Researcher: A helix glutamate, ringed by aromatic side chains of an antibody Fv, marks this site on YfiO, an outer membrane protein assembly subunit from Enterobacterales.

The target is: MPQSVLFFLKNRLAKYELSVAKFYTKRGAYVAVINRVEQMMRDYPDTEATREALVYMENAYKKLGLTQEADKVASLIAANPA

The starting Fv is: VH: QVQLQESGAEVMKPGASVKISCKATGYSFYLYAIEWMKQRPGGGLEYIGEIKPAKGETYYNEKFKGKATFTADTSSNTAYMQLSSLTSEDSAVYYCARELFGMDYWGQGTTLTVSS VL: DIELTQSPATLSVTPGDSVSLSCRASQSVDSYLHWYQQKSHEPPRLLIKYAAIRESGIPSRFSGSGSGTDFTLSINSVETEDFGMYFCGQSNNKPKTFGGGTKLEIK

Folding the sequences together gives this model.
Amino acid sequence: MPQSVLFFLKNRLAKYELSVAKFYTKRGAYVAVINRVEQMMRDYPDTEATREALVYMENAYKKLGLTQEADKVASLIAANPA
Amino acid sequence: QVQLQESGAEVMKPGASVKISCKATGYSFYLYAIEWMKQRPGGGLEYIGEIKPAKGETYYNEKFKGKATFTADTSSNTAYMQLSSLTSEDSAVYYCARELFGMDYWGQGTTLTVSS
Amino acid sequence: DIELTQSPATLSVTPGDSVSLSCRASQSVDSYLHWYQQKSHEPPRLLIKYAAIRESGIPSRFSGSGSGTDFTLSINSVETEDFGMYFCGQSNNKPKTFGGGTKLEIK
């Protein structure tokens, strides 16, 4: 499979996972948000959707009272600007 | 798939130094800290410290300052721990693990035996 | 350093039993308490992170609870592959520290 096709497919799959993370955020299912974003970091690490998903992960950690982990996510966001 | 491959078992004499390697594959090496742990037979785990490969930032548990030294080579995705001035108290299995939101992947362990 | 005390030291059970393992911290670690499994000749495996969040791929029979100083790992209906050592570890304060472990063994 050509690398350009593989990259395109990964970006589409990552966008789907981002939409799932957004759904869980709206329902207050913050553990589910974290699990989905961790999966995105494993499977789609270099996609724009994963970079955006970090914002939802940071919020999820804040909502769970895990402020140290939220700060780690904030640092990842700052180190990987768009 | 994520993997941490440690270097092989070592048998060393007191006073020597040893360098244990931890080669990472299957993930963005610079995004995760590498943490090092010591486990003696029948004992629990001890945290030695960590290195963040991107900038080489380190933290050492006070118990291991002067004993352990961490380095990382981002071009080979490999972290290293050097143990100096070995004694029999250093005989243990040494693990590396990657860490960002938990220590989710661990190396297979490196057995170090220090004997005369 | 934050001391983690695990109890009991050994649990002898039959497959199908449900068990609870305790981890008590010498001072509050908030929710920064994690559970690991270690089988013979293997590295530790992360089971539960941040007191109650199950790591991806971990069976639902494993669950964690607690905050502050008292934490519990529960295994509902122990399976034969579950026998081994269980450690808690805290990441609230550096240095990170681990409990002494609980051995889960077949009766």

Modeller: Every structure and outcome here is computed, not measured. H: and L: mark the binder's heavy and light chains, each numbered sequentially; target residues have no prefix.

Researcher: Round 1 swaps L:tyrosine 32 to glutamine, L:lysine 49 to histidine and L:tyrosine 50 to asparagine. Both tyrosines touch Leu66 and Glu69; the lysine pairs with Glu38. Is it worth synthesizing for tighter binding?

Modeller: No, it is predicted to bind worse. The pose changes: L:Gln32 disengages, while L:His49 and L:Asn50 meet Leu76. The original side chains probably help orient the binder.

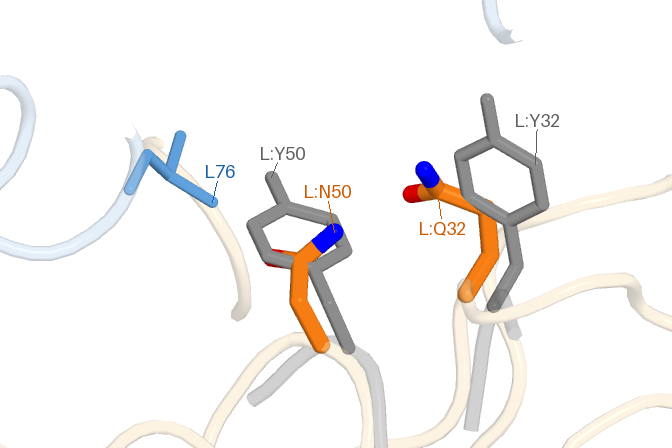
L:Tyr32 to glutamine and L:Tyr50 to asparagine near Leu76, old binder overlaid on the new pose, with old side chains gray, new orange and target blue. Throughout, dashed lines are the polar contacts of just the one model drawn; a bond that most other predictions lack is treated as absent in the text.

Researcher: Round 2 swaps H:leucine 100 to threonine, L:serine 31 to asparagine and L:tyrosine 50 to phenylalanine. The leucine contacts Lys72 and Leu76, the serine grazes Leu66, and the tyrosine hydrogen-bonds to Glu69. The consequence, briefly?

Modeller: A steep predicted decline. No reliable pose emerges; the missing tyrosine hydroxyl is one possible cause.

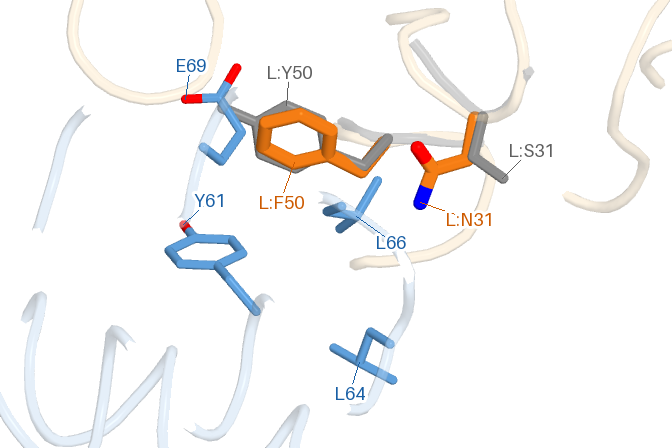
L:Tyr50 to phenylalanine and L:Ser31 to asparagine on the earlier pose, near Leu66 and Glu69.

Researcher: Round 3 swaps H:tyrosine 30 to histidine, L:tyrosine 32 to leucine and L:serine 91 to lysine. H:Tyr30 brushes Asn80, L:Ser91 brushes Gln68, and L:Tyr32 hydrogen-bonds to the Thr67 and Gln68 backbone. What happens to affinity?

Modeller: Predicted affinity falls sharply. The binder's placement is uncertain, and no single swap can be blamed.

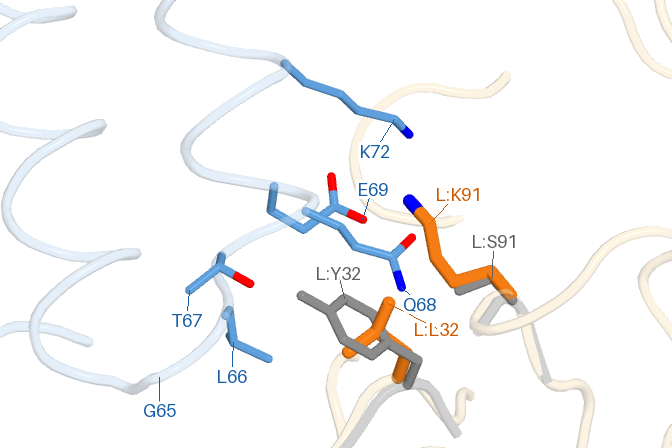
L:Tyr32 to leucine and L:Ser91 to lysine on the earlier pose, near Thr67 and Gln68.

Researcher: Round 4 swaps L:serine 31, just within reach of Leu66, to leucine. Does binding stay intact?

Modeller: Yes, and it is predicted to improve. L:Leu31 rests against Leu66, probably burying nonpolar surface that serine cannot cover. This becomes the running best.

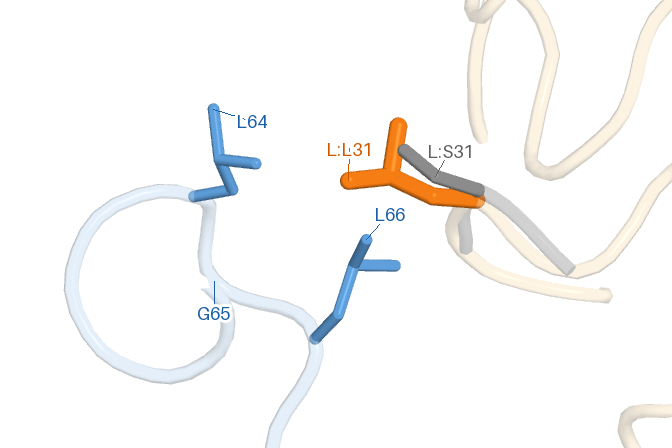
L:Ser31 to leucine, beside Leu64, Gly65 and Leu66.

Researcher: Round 5 swaps H:leucine 100, whose backbone hydrogen-bonds to Lys72, to phenylalanine. What does that do?

Modeller: It greatly weakens modelled binding. The ring reaches Met41 and the hydrogen bond disappears, suggesting that the added bulk displaces the loop.

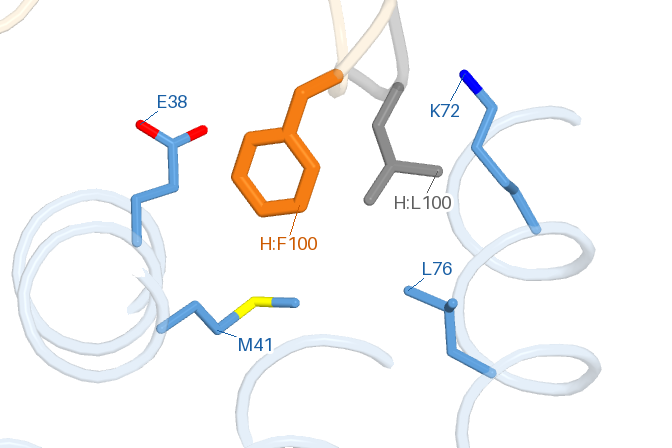
H:Leu100 to phenylalanine, with Met41, Lys72 and Leu76.

Researcher: Round 6 swaps H:phenylalanine 101 to tyrosine, L:leucine 31 to tyrosine and L:tyrosine 32 to histidine. H:Phe101 nestles among Met41, Met57, Tyr61, Glu69, Lys72, Val73 and Leu76; the others touch Leu66. Positive, negative or null?

Modeller: Strongly negative, by prediction, with no dependable pose. Burying a hydroxyl in that largely hydrophobic pocket may contribute.

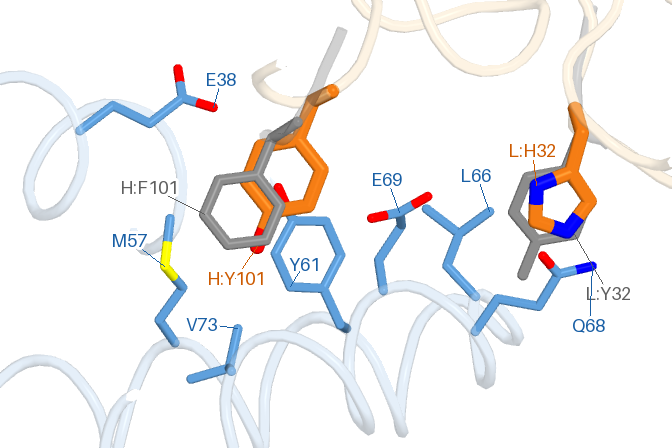
H:Phe101 to tyrosine and L:Tyr32 to histidine on the earlier pose, near Tyr61 and Glu69.

Researcher: Round 7 swaps H:leucine 100 and H:phenylalanine 101 to tryptophan, and L:serine 91 to histidine. Respectively, they bond to Lys72, fill the pocket and skim Gln68. Worth making?

Modeller: No, expect far weaker binding. The complex is poorly defined, perhaps because adjacent tryptophans crowd the site.

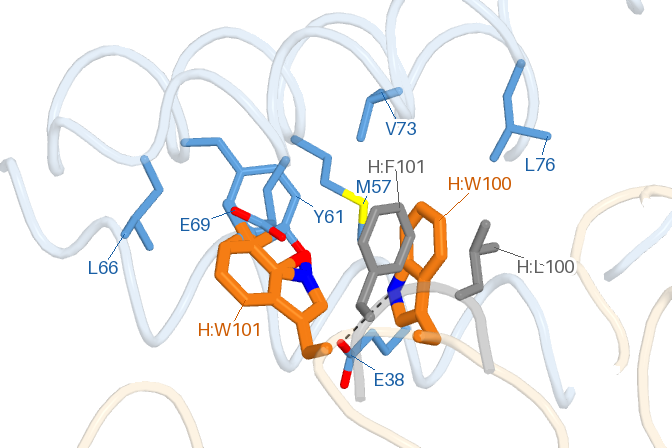
H:Phe101 and H:Leu100 to tryptophan, near Met57, Tyr61 and Leu76.

Researcher: Round 8 swaps H:leucine 31 to arginine, H:phenylalanine 101 to leucine and L:asparagine 92 to threonine. H:Leu31 grazes Leu76 and Asn80, H:Phe101 occupies the pocket, and L:Asn92 hydrogen-bonds to Gln68. Your short verdict?

Modeller: A large computed decline. New hydrogen bonds join H:Arg31 to Asn80 and L:Ser56 to Arg42, but H:Leu101 misses Met41 and Leu76, and L:Thr92 loses the Gln68 bond. The losses apparently outweigh the gains.

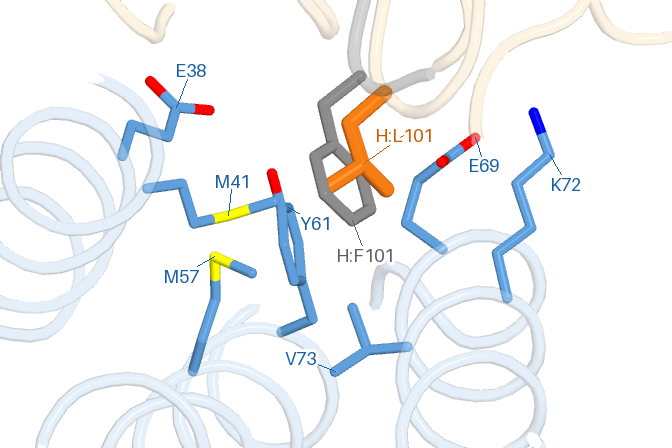
H:Phe101 to leucine, among Met41, Met57, Tyr61 and Val73.

Researcher: Round 9 swaps H:alanine 33 to proline, H:glutamate 57 to serine and H:glutamate 99 to aspartate. Only H:Glu99 has a lasting contact, a salt bridge to Lys72. How does affinity respond?

Modeller: It stays about the same in the prediction. The shorter H:Asp99 loses the bridge, which seems dispensable in this combination. The running best stands.

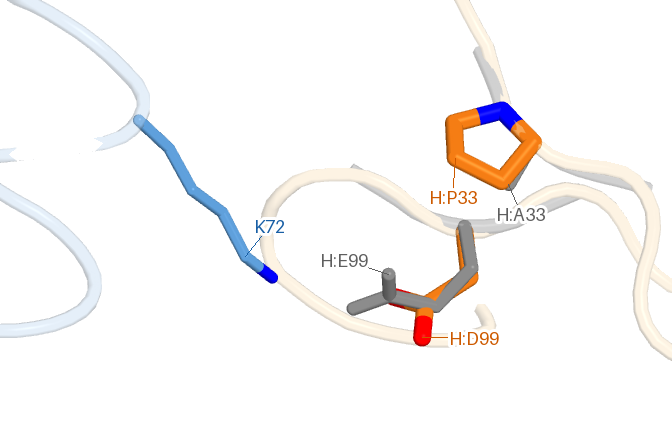
H:Glu99 to aspartate and H:Ala33 to proline, with Lys72.

Researcher: Round 10 swaps L:leucine 31, lying against Leu66, to phenylalanine. Is binding preserved?

Modeller: No, predicted binding suffers badly, and no convincing pose forms. Since leucine helps here, shape probably matters alongside hydrophobicity.

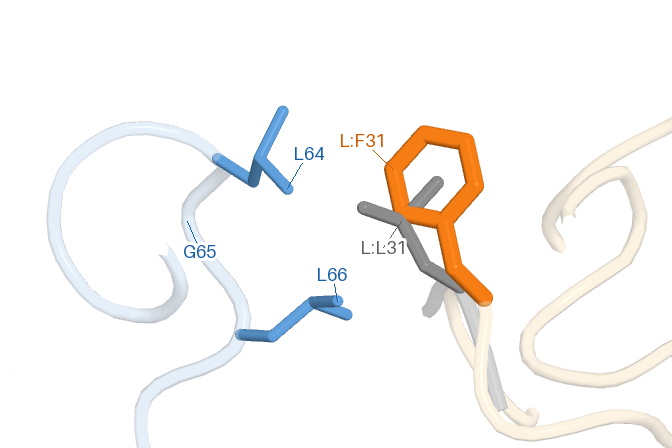
L:Leu31 to phenylalanine, beside Leu64, Gly65 and Leu66.

Researcher: Round 11 swaps the pocket residue, H:phenylalanine 101, to tryptophan. What is the effect?

Modeller: Modelled binding weakens drastically. Placement becomes unreliable; the larger ring probably does not fit.

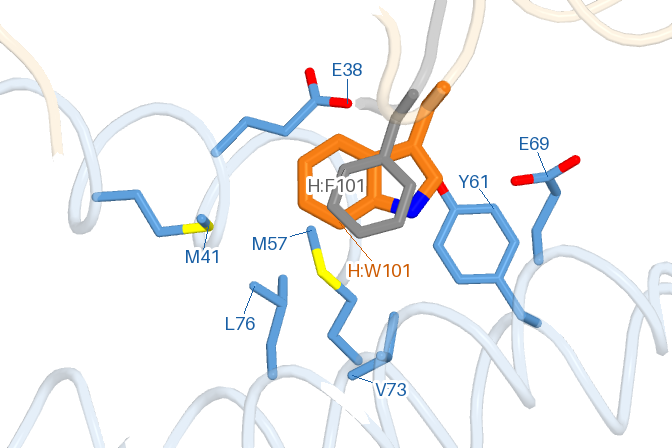
H:Phe101 to tryptophan, among Met41, Met57, Tyr61 and Val73.

Researcher: Round 12 swaps H:leucine 100 to asparagine, H:phenylalanine 101 to tyrosine and L:tyrosine 50 to phenylalanine. These engage Lys72, the pocket and Glu69, respectively. How do you rate it?

Modeller: Very negative for predicted affinity, with no trustworthy pose. Adding polarity around the pocket while removing a hydrogen bond to Glu69 may be costly.

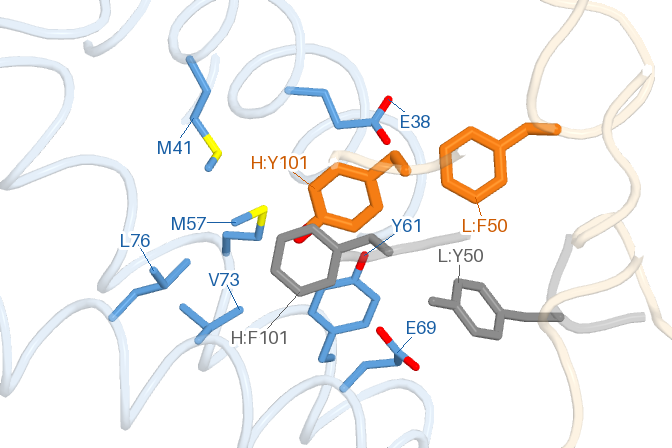
H:Phe101 to tyrosine and L:Tyr50 to phenylalanine, near Tyr61 and Glu69.

Researcher: Round 13 swaps L:lysine 49, the framework residue salt-bridged to Glu38, to asparagine. Should I synthesize it?

Modeller: No, it is expected to bind far worse. The binder finds no settled position, suggesting that this charge pair anchors it and a short, neutral amide cannot substitute.

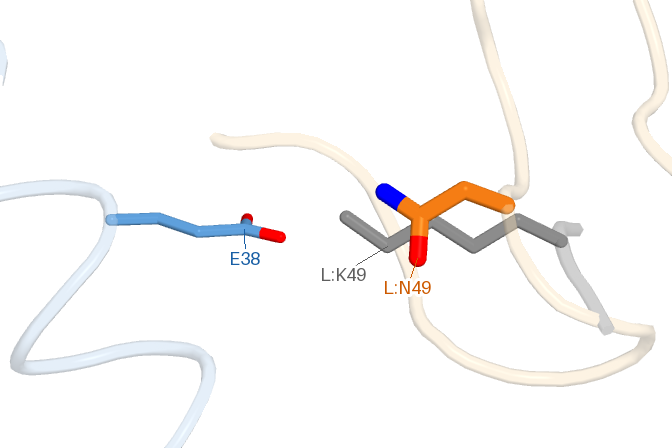
L:Lys49 to asparagine, with Glu38.

Researcher: Round 14 swaps H:phenylalanine 101 to tyrosine, L:tyrosine 32 to phenylalanine and L:lysine 49 to phenylalanine. Their partners are the pocket, the Leu66 to Glu69 stretch and Glu38. In a few words?

Modeller: A major predicted decline. No credible pose remains. Losing the lysine could suffice, given round 13, but the other swaps may contribute.

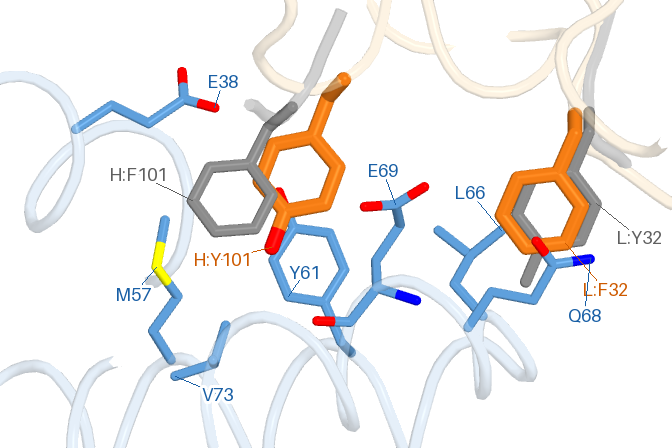
H:Phe101 to tyrosine and L:Tyr32 to phenylalanine on the earlier pose, near Tyr61 and Gln68.

Researcher: Round 15 swaps H:glutamate 57 to serine, L:tyrosine 32 to arginine and L:serine 56 to histidine. The glutamate has no stable partner, the tyrosine lies along Leu66 to Glu69, and the serine grazes Arg42. Where does affinity go?

Modeller: Up, by prediction, and all three swaps join the running best. L:Arg32 gives up the backbone hydrogen bonds but keeps the packing and salt-bridges to Glu69. L:His56 leans on Arg42 and hydrogen-bonds to it. Elsewhere, H:Leu31 meets Leu76 and L:Asn92 loses its Gln68 bond. Either new polar pairing could explain the gain.

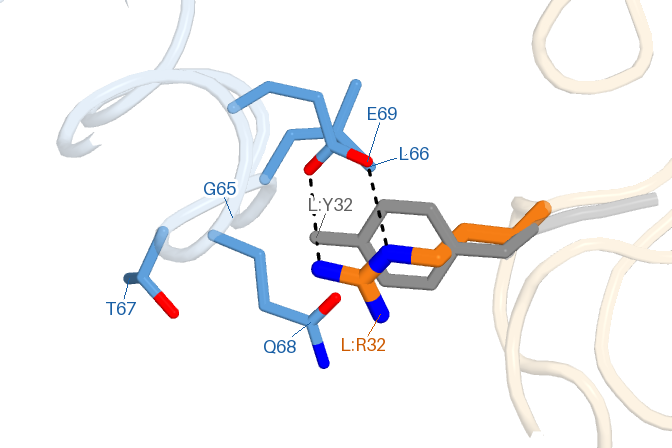
L:Tyr32 to arginine, beside Leu66, Gln68 and Glu69.

Researcher: Round 16 swaps H:phenylalanine 101, still in the pocket though now clear of Met41, to proline. Does binding hold?

Modeller: No, modelled binding is severely impaired. H:Pro101 touches only Glu69, and H:Leu100 lets go of Lys72 and Leu76. Proline probably leaves the pocket underfilled here.

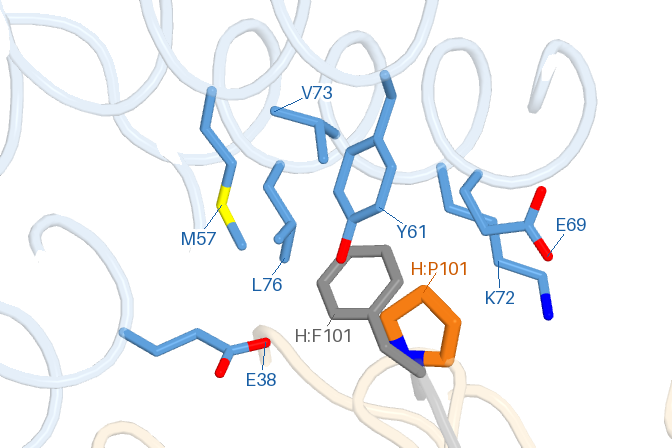
H:Phe101 to proline, with Tyr61, Glu69, Lys72 and Leu76.

Researcher: Round 17 swaps H:phenylalanine 101 to proline, L:alanine 52 to isoleucine and L:glutamate 55 to glutamine. The phenylalanine fills the pocket, the alanine has no regular contact, and the glutamate sits near Glu38. What happens to binding?

Modeller: It strengthens in the prediction, making this the running best. L:Ile52 reaches Val31, L:Gln55 brushes Glu38, and H:Pro101 contacts Tyr61, Glu69 and Lys72. H:Leu100 trades Lys72 and Leu76 for Glu38, while H:Tyr32 replaces H:Leu31 against Leu76. Since proline alone hurts, the light-chain swaps together apparently compensate, plausibly through added hydrophobic contact and less charge repulsion. Their separate shares are unknown.

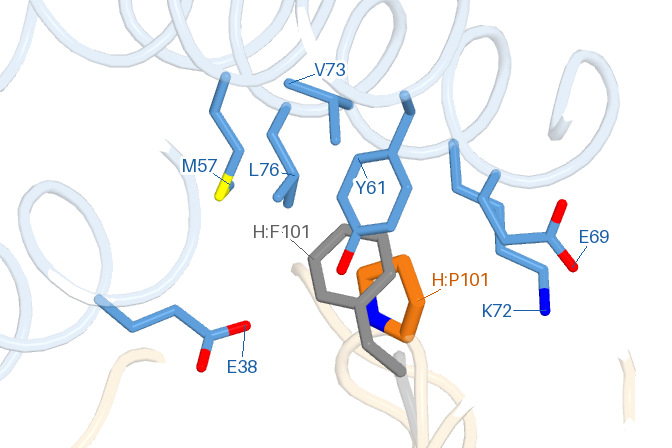
H:Phe101 to proline, with Glu38, Tyr61, Glu69 and Lys72.

Researcher: Which design is best overall?

Modeller: The round 17 design, predicted to bind far better than the start. It carries H:Ser57, H:Pro101, L:Leu31, L:Arg32, L:Ile52, L:Gln55 and L:His56.

Its sequence is: VH: QVQLQESGAEVMKPGASVKISCKATGYSFYLYAIEWMKQRPGGGLEYIGEIKPAKGSTYYNEKFKGKATFTADTSSNTAYMQLSSLTSEDSAVYYCARELPGMDYWGQGTTLTVSS VL: DIELTQSPATLSVTPGDSVSLSCRASQSVDLRLHWYQQKSHEPPRLLIKYAIIRQHGIPSRFSGSGSGTDFTLSINSVETEDFGMYFCGQSNNKPKTFGGGTKLEIK

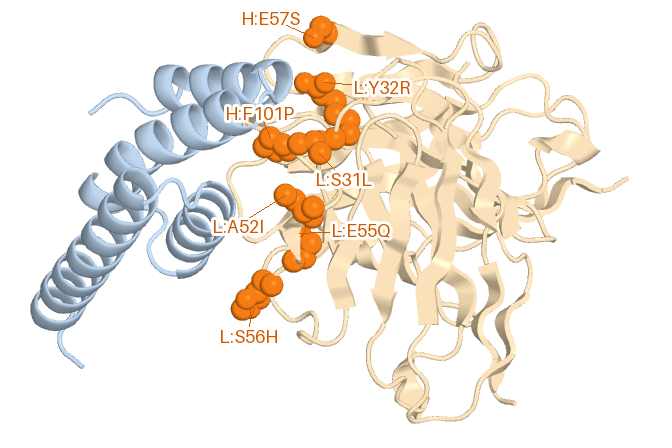
The final complex, target pale blue and binder pale orange, with side chains that differ from the start as orange spheres.

Researcher: What does this target want from a binder?

Modeller: The predictions favor positive charges facing its glutamates: L:Lys49 at Glu38, with neutral L:Gln55 nearby, and L:Arg32 at Glu69, alongside the hydrogen-bonding L:Tyr50. They favor aliphatic side chains on its hydrophobic patches, L:Leu31 on Leu66 and L:Ile52 and L:Ile53 on Val31, plus a polar partner such as L:His56 for Arg42. Of these, only L:Lys49 and L:Leu31 are backed by single swaps.

The heavy-chain loop covers the pocket beside Tyr61, where the neighboring bridge from H:Glu99 to Lys72 seems optional. H:101 prefers phenylalanine, with proline succeeding only alongside L:Ile52 and L:Gln55. The predictions argue against aromatics at L:31 or H:100, anything larger than phenylalanine at H:101, and giving up the lysine at L:49.